Q: What surface does the binder cover? The target is an archaeal DUF1858 domain-containing protein, and the binder is an antibody Fv.

Target: MAKKAAKLITKDMLIGDIVVKYPHAVQVLIENGFHCIGCSISPYETLEQGSAMHGWDEKQFEEIIEAMNKIAEAEVKAQKAMEKKRKI

Starting Fv: VH: EVQLVESGGGLVQPDGSLRLSCAVSGYSDDDFSFDNWIRQTPGKGLEWVASVTSDNLKFYNPSVKGRITISRDGSKNTFYLQMNSLRAEDTAVYYCAKLELDDDEPPTGVWGQGTLVTVSS VL: DIQLTQSPSSLSASVGDRVTITCRASKSIRASSINYLNWYQQKPGRAPKLLIYAADLLESGVPSRFSGSGSGTHFTLTISSLQPEDFATYYCQQSLMLPPTFGQGTKVEIK

A model of the two together, with the target as the first chain:
């Protein structure tokens, strides 16, 4: 049985840390996660805490994390390509 | 090699609807990409309108949310901008643009030639 | 939203001149050691063309007389020796946060 590769973004990560590491992935939360009036996303919450506070169901939360990880993976690829060009 | 061609622009009455299309050629389906609509007016300059990812995640400028929908066809060779409840301020040249991400090359972006949308007052 | 303000709004210069255009962001657009700032050239009746990405990386096929510099909130585009074909409007654009935003443009006119 092959080990599953670690996800870049997990439910126990602070949103603030995600913003620093994967700045575009947090936009998924903003665009798809606002269901309550007056709610804002705190950088001092974990993703799991934010899900609970904003009333996302389990399926919605998992879909959001999956979408965030796809954007984060693409972002890391882009960052690596830019860093490679700079070192040349 | 990637080329984008907009179509569907034209004259439309206020409160009307219009669907813009962006035809993409030379694109590899294996790359993650962002498909974008950007519009330009002499008075307001360049303004991002909407984006859709290759995984069908959609993002909208708050100024157009609720009136405008971005979408992609199943073949990923065409993406669309559905514009409803059009207003005079929506008069602009609309460009489509694609950003491809690749681990072997720096990120690149390609723009179409633009299509004019005129909302008559 | 992150506002980008360009200076000057327009300029006139002679062929051979060194031209510098500035772009100031209302918030830092640097993250993960990358400055998310692009420069575009637009000639009348044409789509914008990417010149510089990540503040200082030259897009393929762009003449080496174009260069970018800066970090955080202050960025510059430099044309080391202005050519007649450089008559255009230049835009900066940030790609860090939604909505991605553009500067108001700088029109470069050749004397």
């Amino acid at each position: 049985m092959a080990k599953k590769a670690a996800k870049l973004i997990t439910k126990d990560m602070l949103i603030g840390d995600i913003v620093v590491k994967y700045p575009h992935a947090v936009q998924v939360l903003i665009e798809n996660g606002f269901h309550c009036i007056g709610c804002s996303i705190s950088p001092y919450e974990t993703l799991e805490q934010g899900s609970a506070m904003h009333g996302w169901d389990e399926k919605q939360f998992e879909e959001i994390i999956e979408a965030m990880n796809k954007i984060a993976e693409a972002e890391v690829k882009a960052q690596k390509a830019m860093e490679k060009k700079r070192k040349i | 090699e990637v080329q984008l061609v907009e179509s569907g622009g034209g004259l439309v009455q206020p409160d009307g609807s219009l669907r813009l299309s962006c035809a993409v050629s030379g694109y590899s389906d294996d790359d993650f990409s962002f498909d974008n609509w950007i519009r330009q007016t002499p008075g307001k300059g360049l303004e991002w309108v909407a984006s859709v990812t290759s995984d069908n995640l959609k993002f909208y400028n708050p100024s157009v949310k609720g009136r405008i929908t971005i979408s992609r066809d199943g073949s990923k060779n065409t993406f669309y901008l559905q514009m409803n409840s059009l207003r005079a301020e929506d008069t602009a040249v609309y460009y489509c643009a694609k950003l491809e991400l690749d681990d072997d090359e720096p990120p690149t972006g390609v723009w179409g030639q633009g299509t004019l949308v005129t909302v008559s007052s | 939203d992150i506002q980008l303000t360009q200076s000057p709004s327009s300029l006139s210069a002679s062929v051979g001149d060194r031209v510098t255009i500035t772009c100031r962001a209302s918030k830092s657009i640097r993250a993960s050691s990358i400055n998310y700032l692009n420069w575009y050239q637009q000639k009348p009746g044409r789509a914008p063309k990417l010149l510089i990405y990540a503040a200082d990386l030259l897009e393929s096929g762009v003449p080496s007389r174009f260069s970018g510099s800066g970090s955080g909130t202050h960025f510059t585009l430099t044309i080391s020796s202005l050519q007649p074909e450089d008559f255009a409007t230049y835009y900066c654009q940030q790609s860090l946060m939604l909505p991605p935003t553009f500067g108001q443009g700088t029109k470069v006119e050749i004397k």

A: A helical surface spanning V20 to E31 and A67 to R86, with small hydrophobic residues among charged and polar ones. Target residues carry no prefix, while H: and L: mark the heavy and light chains, each numbered sequentially. All structures and binding effects here are computed, not measured. Each step is compared with the parent, the best design so far, which stays in place unless a variant beats it.

Q: What does H:P107V/L:Y53N do?

A: It ranks level with the parent. H:P107 in CDR-H3 rests against A78 and M82, and framework L:Y53 against M82, whereas their replacements only graze the target. L:A54 moves against M82 and H:D104 gains a salt bridge to K84, which may compensate.

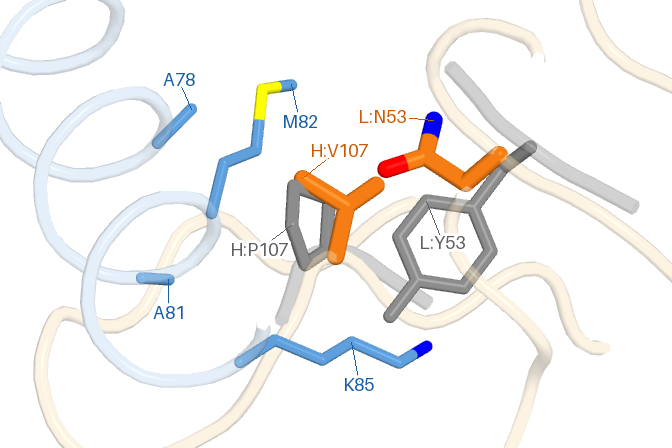
H:P107V/L:Y53N near A78, A81, M82 and K85, with old side chains gray, new ones orange and target residues blue. Throughout, dashed lines are the polar contacts of just the one model drawn; the description keeps to bonds found in a majority of the models.

Q: And H:D55E/H:D103T?

A: Predicted affinity is about the same. H:55 in CDR-H2 still lies against K70, and H:103 in CDR-H3 against K77. That contact apparently does not require a negative charge.

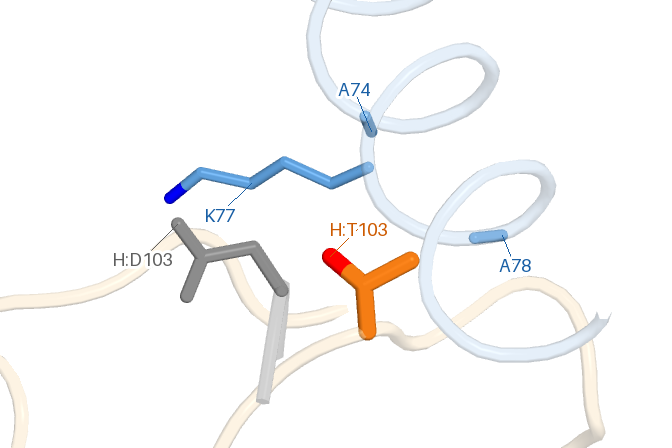
H:D103T beside A74, K77 and A78, with the old binder laid onto the new pose.

Q: How does H:F32S/L:D56S fare?

A: It comes out far behind in the prediction. In the parent, H:F32 in CDR-H1 covers A74, and L:D56 in CDR-L2 forms a salt bridge with R86. Serine supplies neither a ring nor a charge, but the variant cannot be placed reliably, and either loss could be responsible.

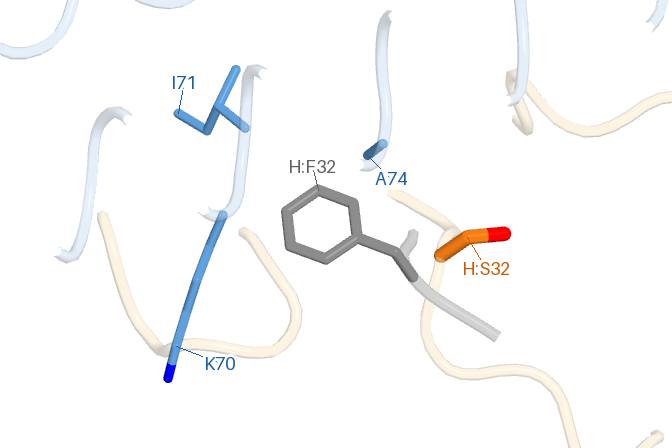
H:F32S near K70, I71 and A74, with the variant laid onto the parent's pose.

Q: What about H:D55W/H:D103E?

A: This pair ranks worse, and its binding geometry is uncertain. A bulky tryptophan may fit poorly where aspartate meets K70, though the longer acid near K77 could also contribute.

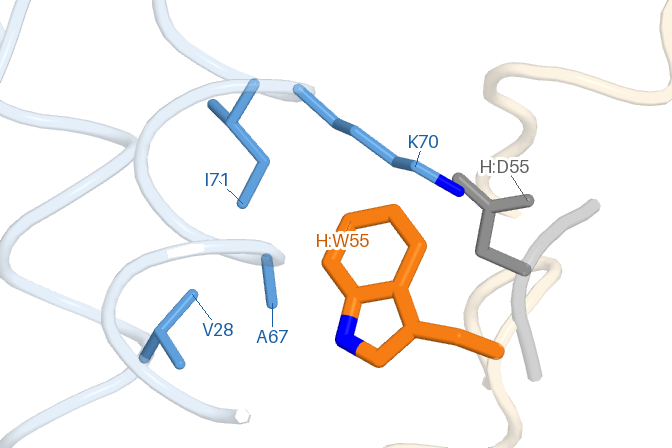
H:D55W with V28, A67, K70 and I71.

Q: What happens with H:F59R/L:Y36F?

A: It is expected to be a much weaker binder, with no dependable placement. The parent's H:F59 in CDR-H2 lies across V28 and E31, while L:Y36 in CDR-L1 touches H24 and hydrogen-bonds to Q79. Arginine could in principle pair with E31, but it gives up the ring against V28, and L:Y36F removes the bonding hydroxyl.

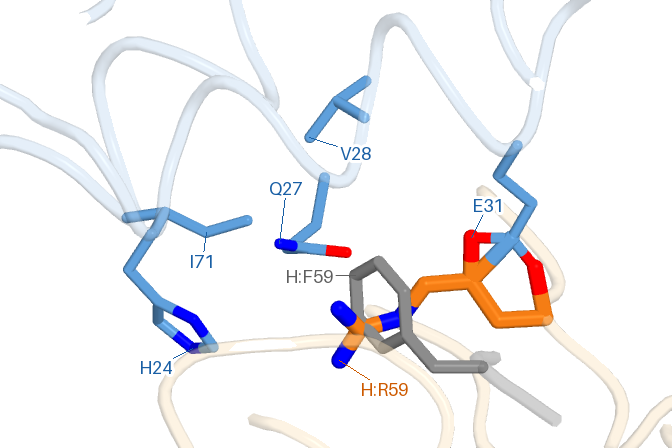
H:F59R among H24, Q27, V28, E31 and I71.

Q: And H:D102G/L:Y36F?

A: The ranking hardly moves. H:102 in CDR-H3 only skims the target before and after, and L:F36 loses the H24 contact and the Q79 hydrogen bond. The pose shifts: H:F34 and H:E100 reach H24, while contacts with A74, K85 and V20 are lost. Since L:Y36F is tolerated here, H:F59R is the likelier cause of the previous drop.

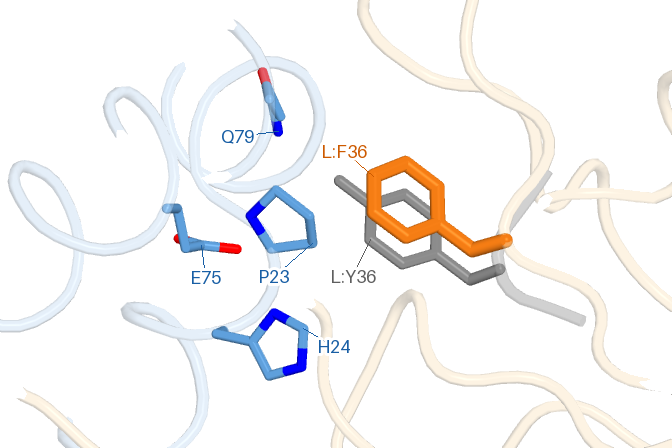
L:Y36F with P23, H24, E75 and Q79.

Q: What is the effect of H:F32G/L:Y53E?

A: It is computed to be unfavorable, and the pose is unresolved. The rings that meet A74 and M82 both go. Glycine offers no side chain and glutamate is a poor partner for methionine, but their effects cannot be separated.

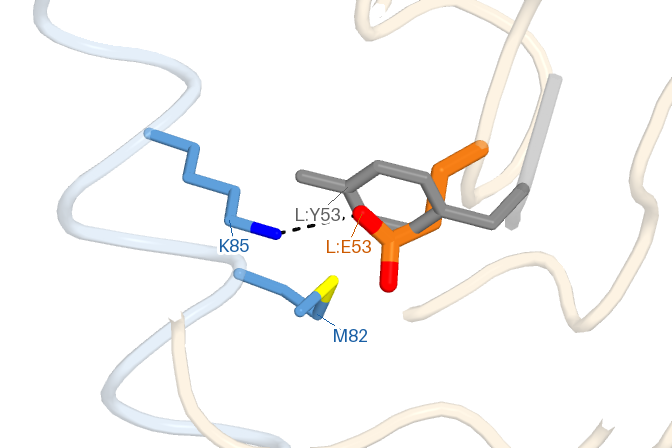
L:Y53E beside M82 and K85.

Q: How about L:D56M/L:M97L?

A: Predicted affinity is far lower, with no trustworthy pose. L:M97 in CDR-L3 only brushes Q27 in the parent, so losing the R86 salt bridge is the more obvious suspect, though leucine might also disturb its loop.

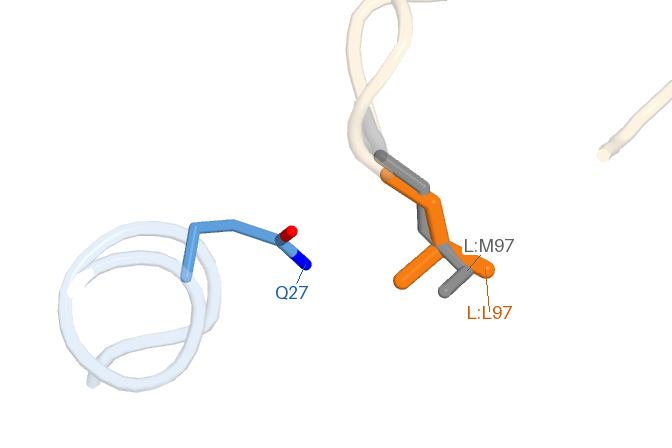
L:M97L near Q27, with the variant laid onto the parent's pose.

Q: What does L:A54S do alone?

A: It ranks far worse, and the complex becomes uncertain. This CDR-L2 alanine sits at the fringe of M82 and R86. Such light contact does not explain so large a drop from adding a hydroxyl.

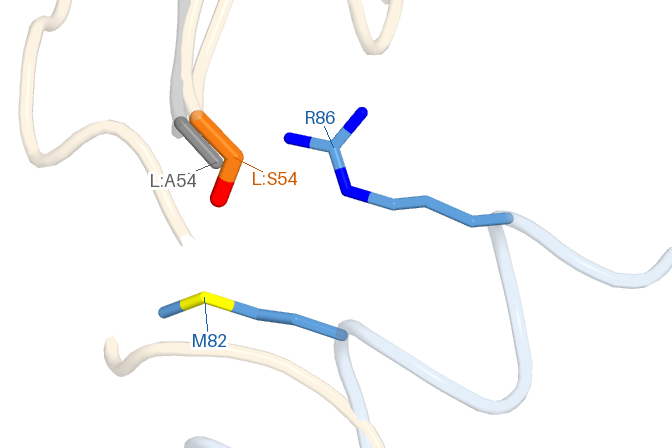
L:A54S near M82 and R86, with the variant laid onto the parent's pose.

Q: And L:D56Y?

A: The prediction puts it far behind, without a settled pose. Tyrosine cannot form the salt bridge to R86 and needs more room. As a single mutation, it shows that this parent is sensitive at L:56.

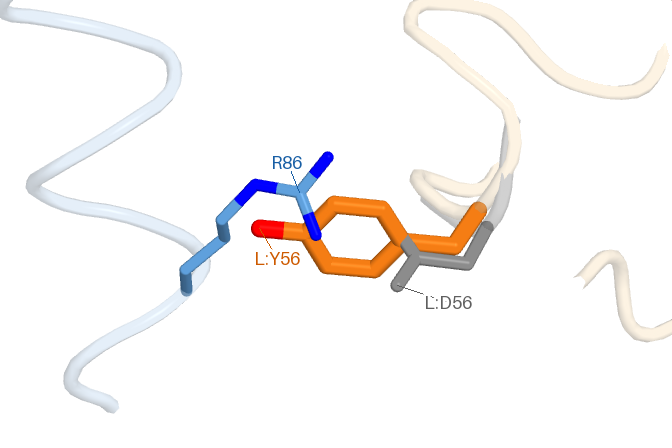
L:D56Y beside R86, with the variant laid onto the parent's pose.

Q: What about L:A54W?

A: It is computed to be strongly unfavorable, and no reliable geometry emerges. Tryptophan may crowd M82 and R86, but size cannot account for serine's result. Alanine may instead suit the local shape of the loop.

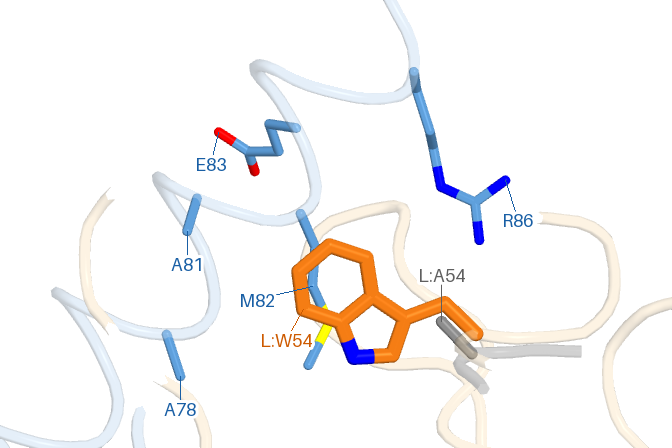
L:A54W near A78, A81, M82, E83 and R86, with the variant laid onto the parent's pose.

Q: How does L:I34F/L:P100Q compare?

A: It ranks better and becomes the parent. In CDR-L1, phenylalanine keeps isoleucine's contacts with Q79 and M82 and extends to E83, plausibly because a broad ring covers more of the helix. H:D104 gains a salt bridge to K84, while H:P106 leaves K85. L:100 in CDR-L3 has no persistent target contact either way, but an indirect contribution remains possible.

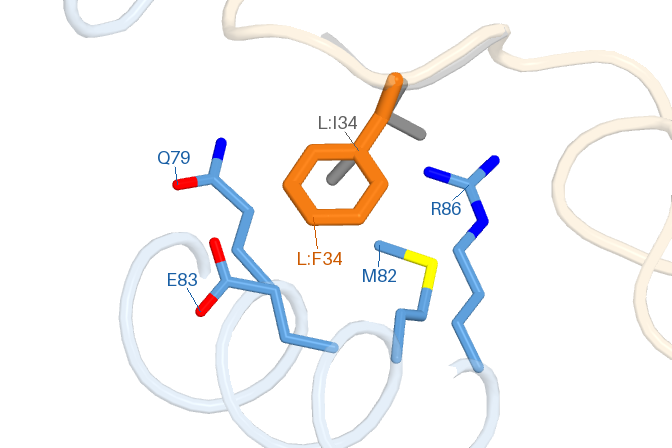
L:I34F against Q79, M82, E83 and R86.

Q: What comes of H:E105D?

A: The predicted ranking is essentially unchanged. Both acids at this CDR-H3 position only graze A81. The neighboring H:D104 loses its salt bridge to K84, apparently at little cost.

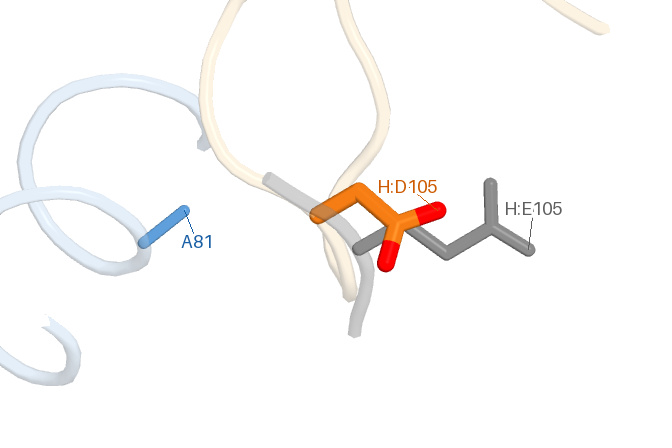
H:E105D near A81.

Q: And H:F34L/L:D56M?

A: It comes out even in the prediction. H:34 in CDR-H1 has no lasting target contact as either residue. Methionine lies against R86 in place of the salt bridge, and the L:A54 backbone loses a hydrogen bond to that arginine. Meanwhile H:D31 and H:D55 form salt bridges with K77 and K70, respectively, and H:L101 meets A78. These gains may offset the losses, and the acid at L:56 is evidently dispensable in this context.

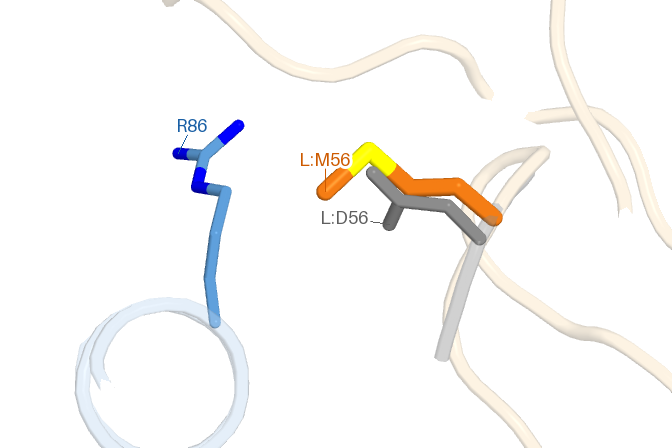
L:D56M beside R86.

Q: What does L:L98N do?

A: Predicted affinity is higher, and the mutation is carried forward. Both residues lie against Q27 from CDR-L3, but asparagine's amide plausibly suits that polar neighbor better. Elsewhere, H:L101 gains contact with A78 and the H:D104 salt bridge to K84 disappears.

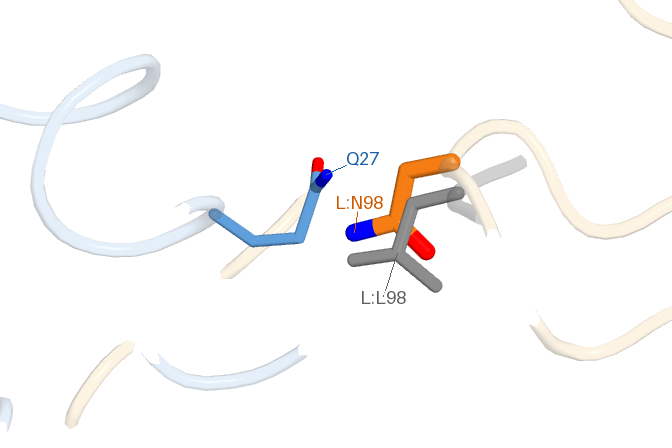
L:L98N against Q27.

Q: How does H:F59K/L:D56W turn out?

A: It ranks far worse, with its placement in doubt. Lysine replaces the ring spanning Q27, V28 and E31, and tryptophan replaces the acid paired with R86. Both resemble mutations in earlier poorly ranked variants, so either could be the cause.

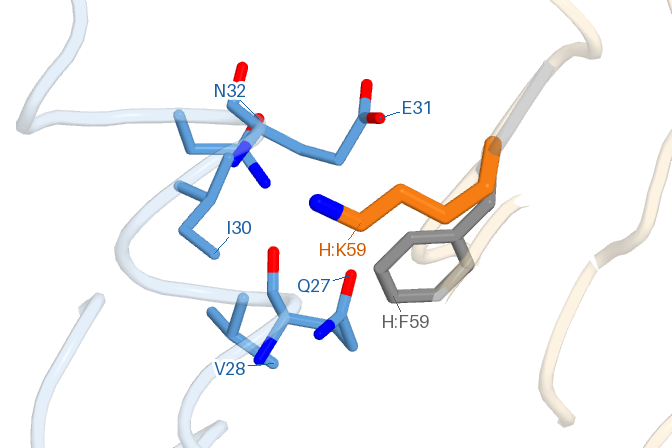
H:F59K near Q27, V28, I30, E31 and N32, with the variant laid onto the parent's pose.

Q: And H:L101I/L:R30F?

A: It is expected to be a stronger binder and replaces the parent. In CDR-H3, leucine touches A78 and M82, whereas isoleucine lies along A74, K77 and A78. Its branch near the backbone may fit the shallow alanine surface better. The loop also adds contacts: the H:D103 backbone hydrogen-bonds to K84, H:D104 forms a salt bridge with that lysine, and H:P106 meets A81. L:30 in CDR-L1 has no consistent target contact before or after, yet neither mutation can take sole credit.

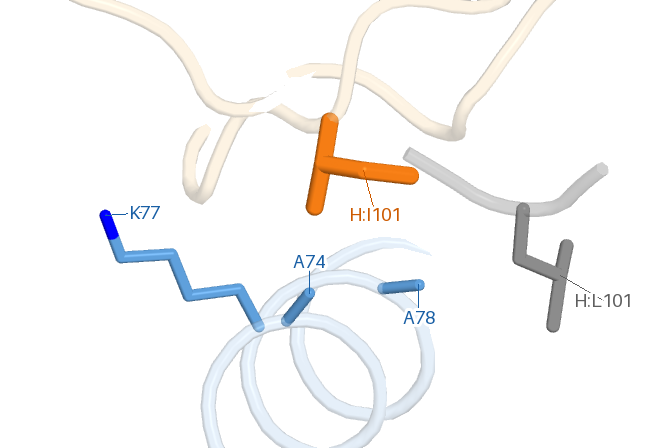
H:L101I along A74, K77 and A78, with the old binder laid onto the new pose.

Q: Which design is best overall?

A: The one carrying H:L101I/L:R30F/L:I34F/L:L98N/L:P100Q. It ranks far better than the start, and its predicted interface is moderately confident.

Final Fv: VH: EVQLVESGGGLVQPDGSLRLSCAVSGYSDDDFSFDNWIRQTPGKGLEWVASVTSDNLKFYNPSVKGRITISRDGSKNTFYLQMNSLRAEDTAVYYCAKLEIDDDEPPTGVWGQGTLVTVSS VL: DIQLTQSPSSLSASVGDRVTITCRASKSIFASSFNYLNWYQQKPGRAPKLLIYAADLLESGVPSRFSGSGSGTHFTLTISSLQPEDFATYYCQQSLMNPQTFGQGTKVEIK

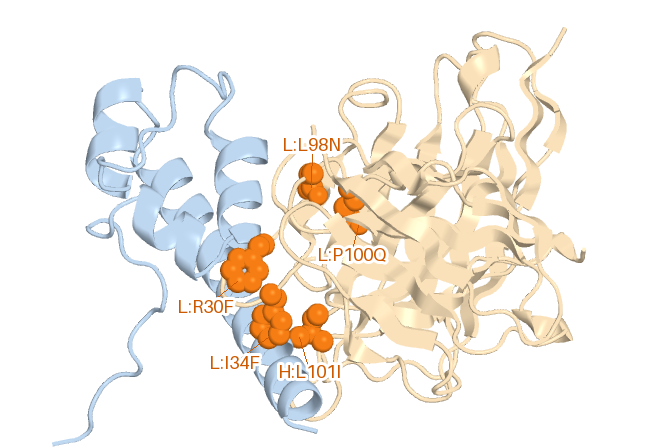
The final complex, with the target pale blue, the binder pale orange and side chains that differ from the start as orange spheres.

Q: What does this target want from a binder?

A: The predictions favor hydrophobic side chains laid along its helices: H:F32 over I71 and A74, H:I101 along A74 to A78, H:F59 over V28, and L:F34 across Q79, M82, E83 and R86. Support for these comes from contacts and paired mutations, while single mutations directly favor asparagine over leucine at L:98, beside Q27, and alanine at L:54.

Acids near K70, K77 and K84 are compatible with good predicted binding, though individual salt bridges come and go. Aspartate is the safer choice at L:56, even though its bridge to R86 is not among the final contacts. The predictions argue against serine or tryptophan at L:54 and tyrosine at L:56. With less certainty, they also discourage tryptophan at H:55 or L:56, a positive charge at H:59, and removing the ring at H:32.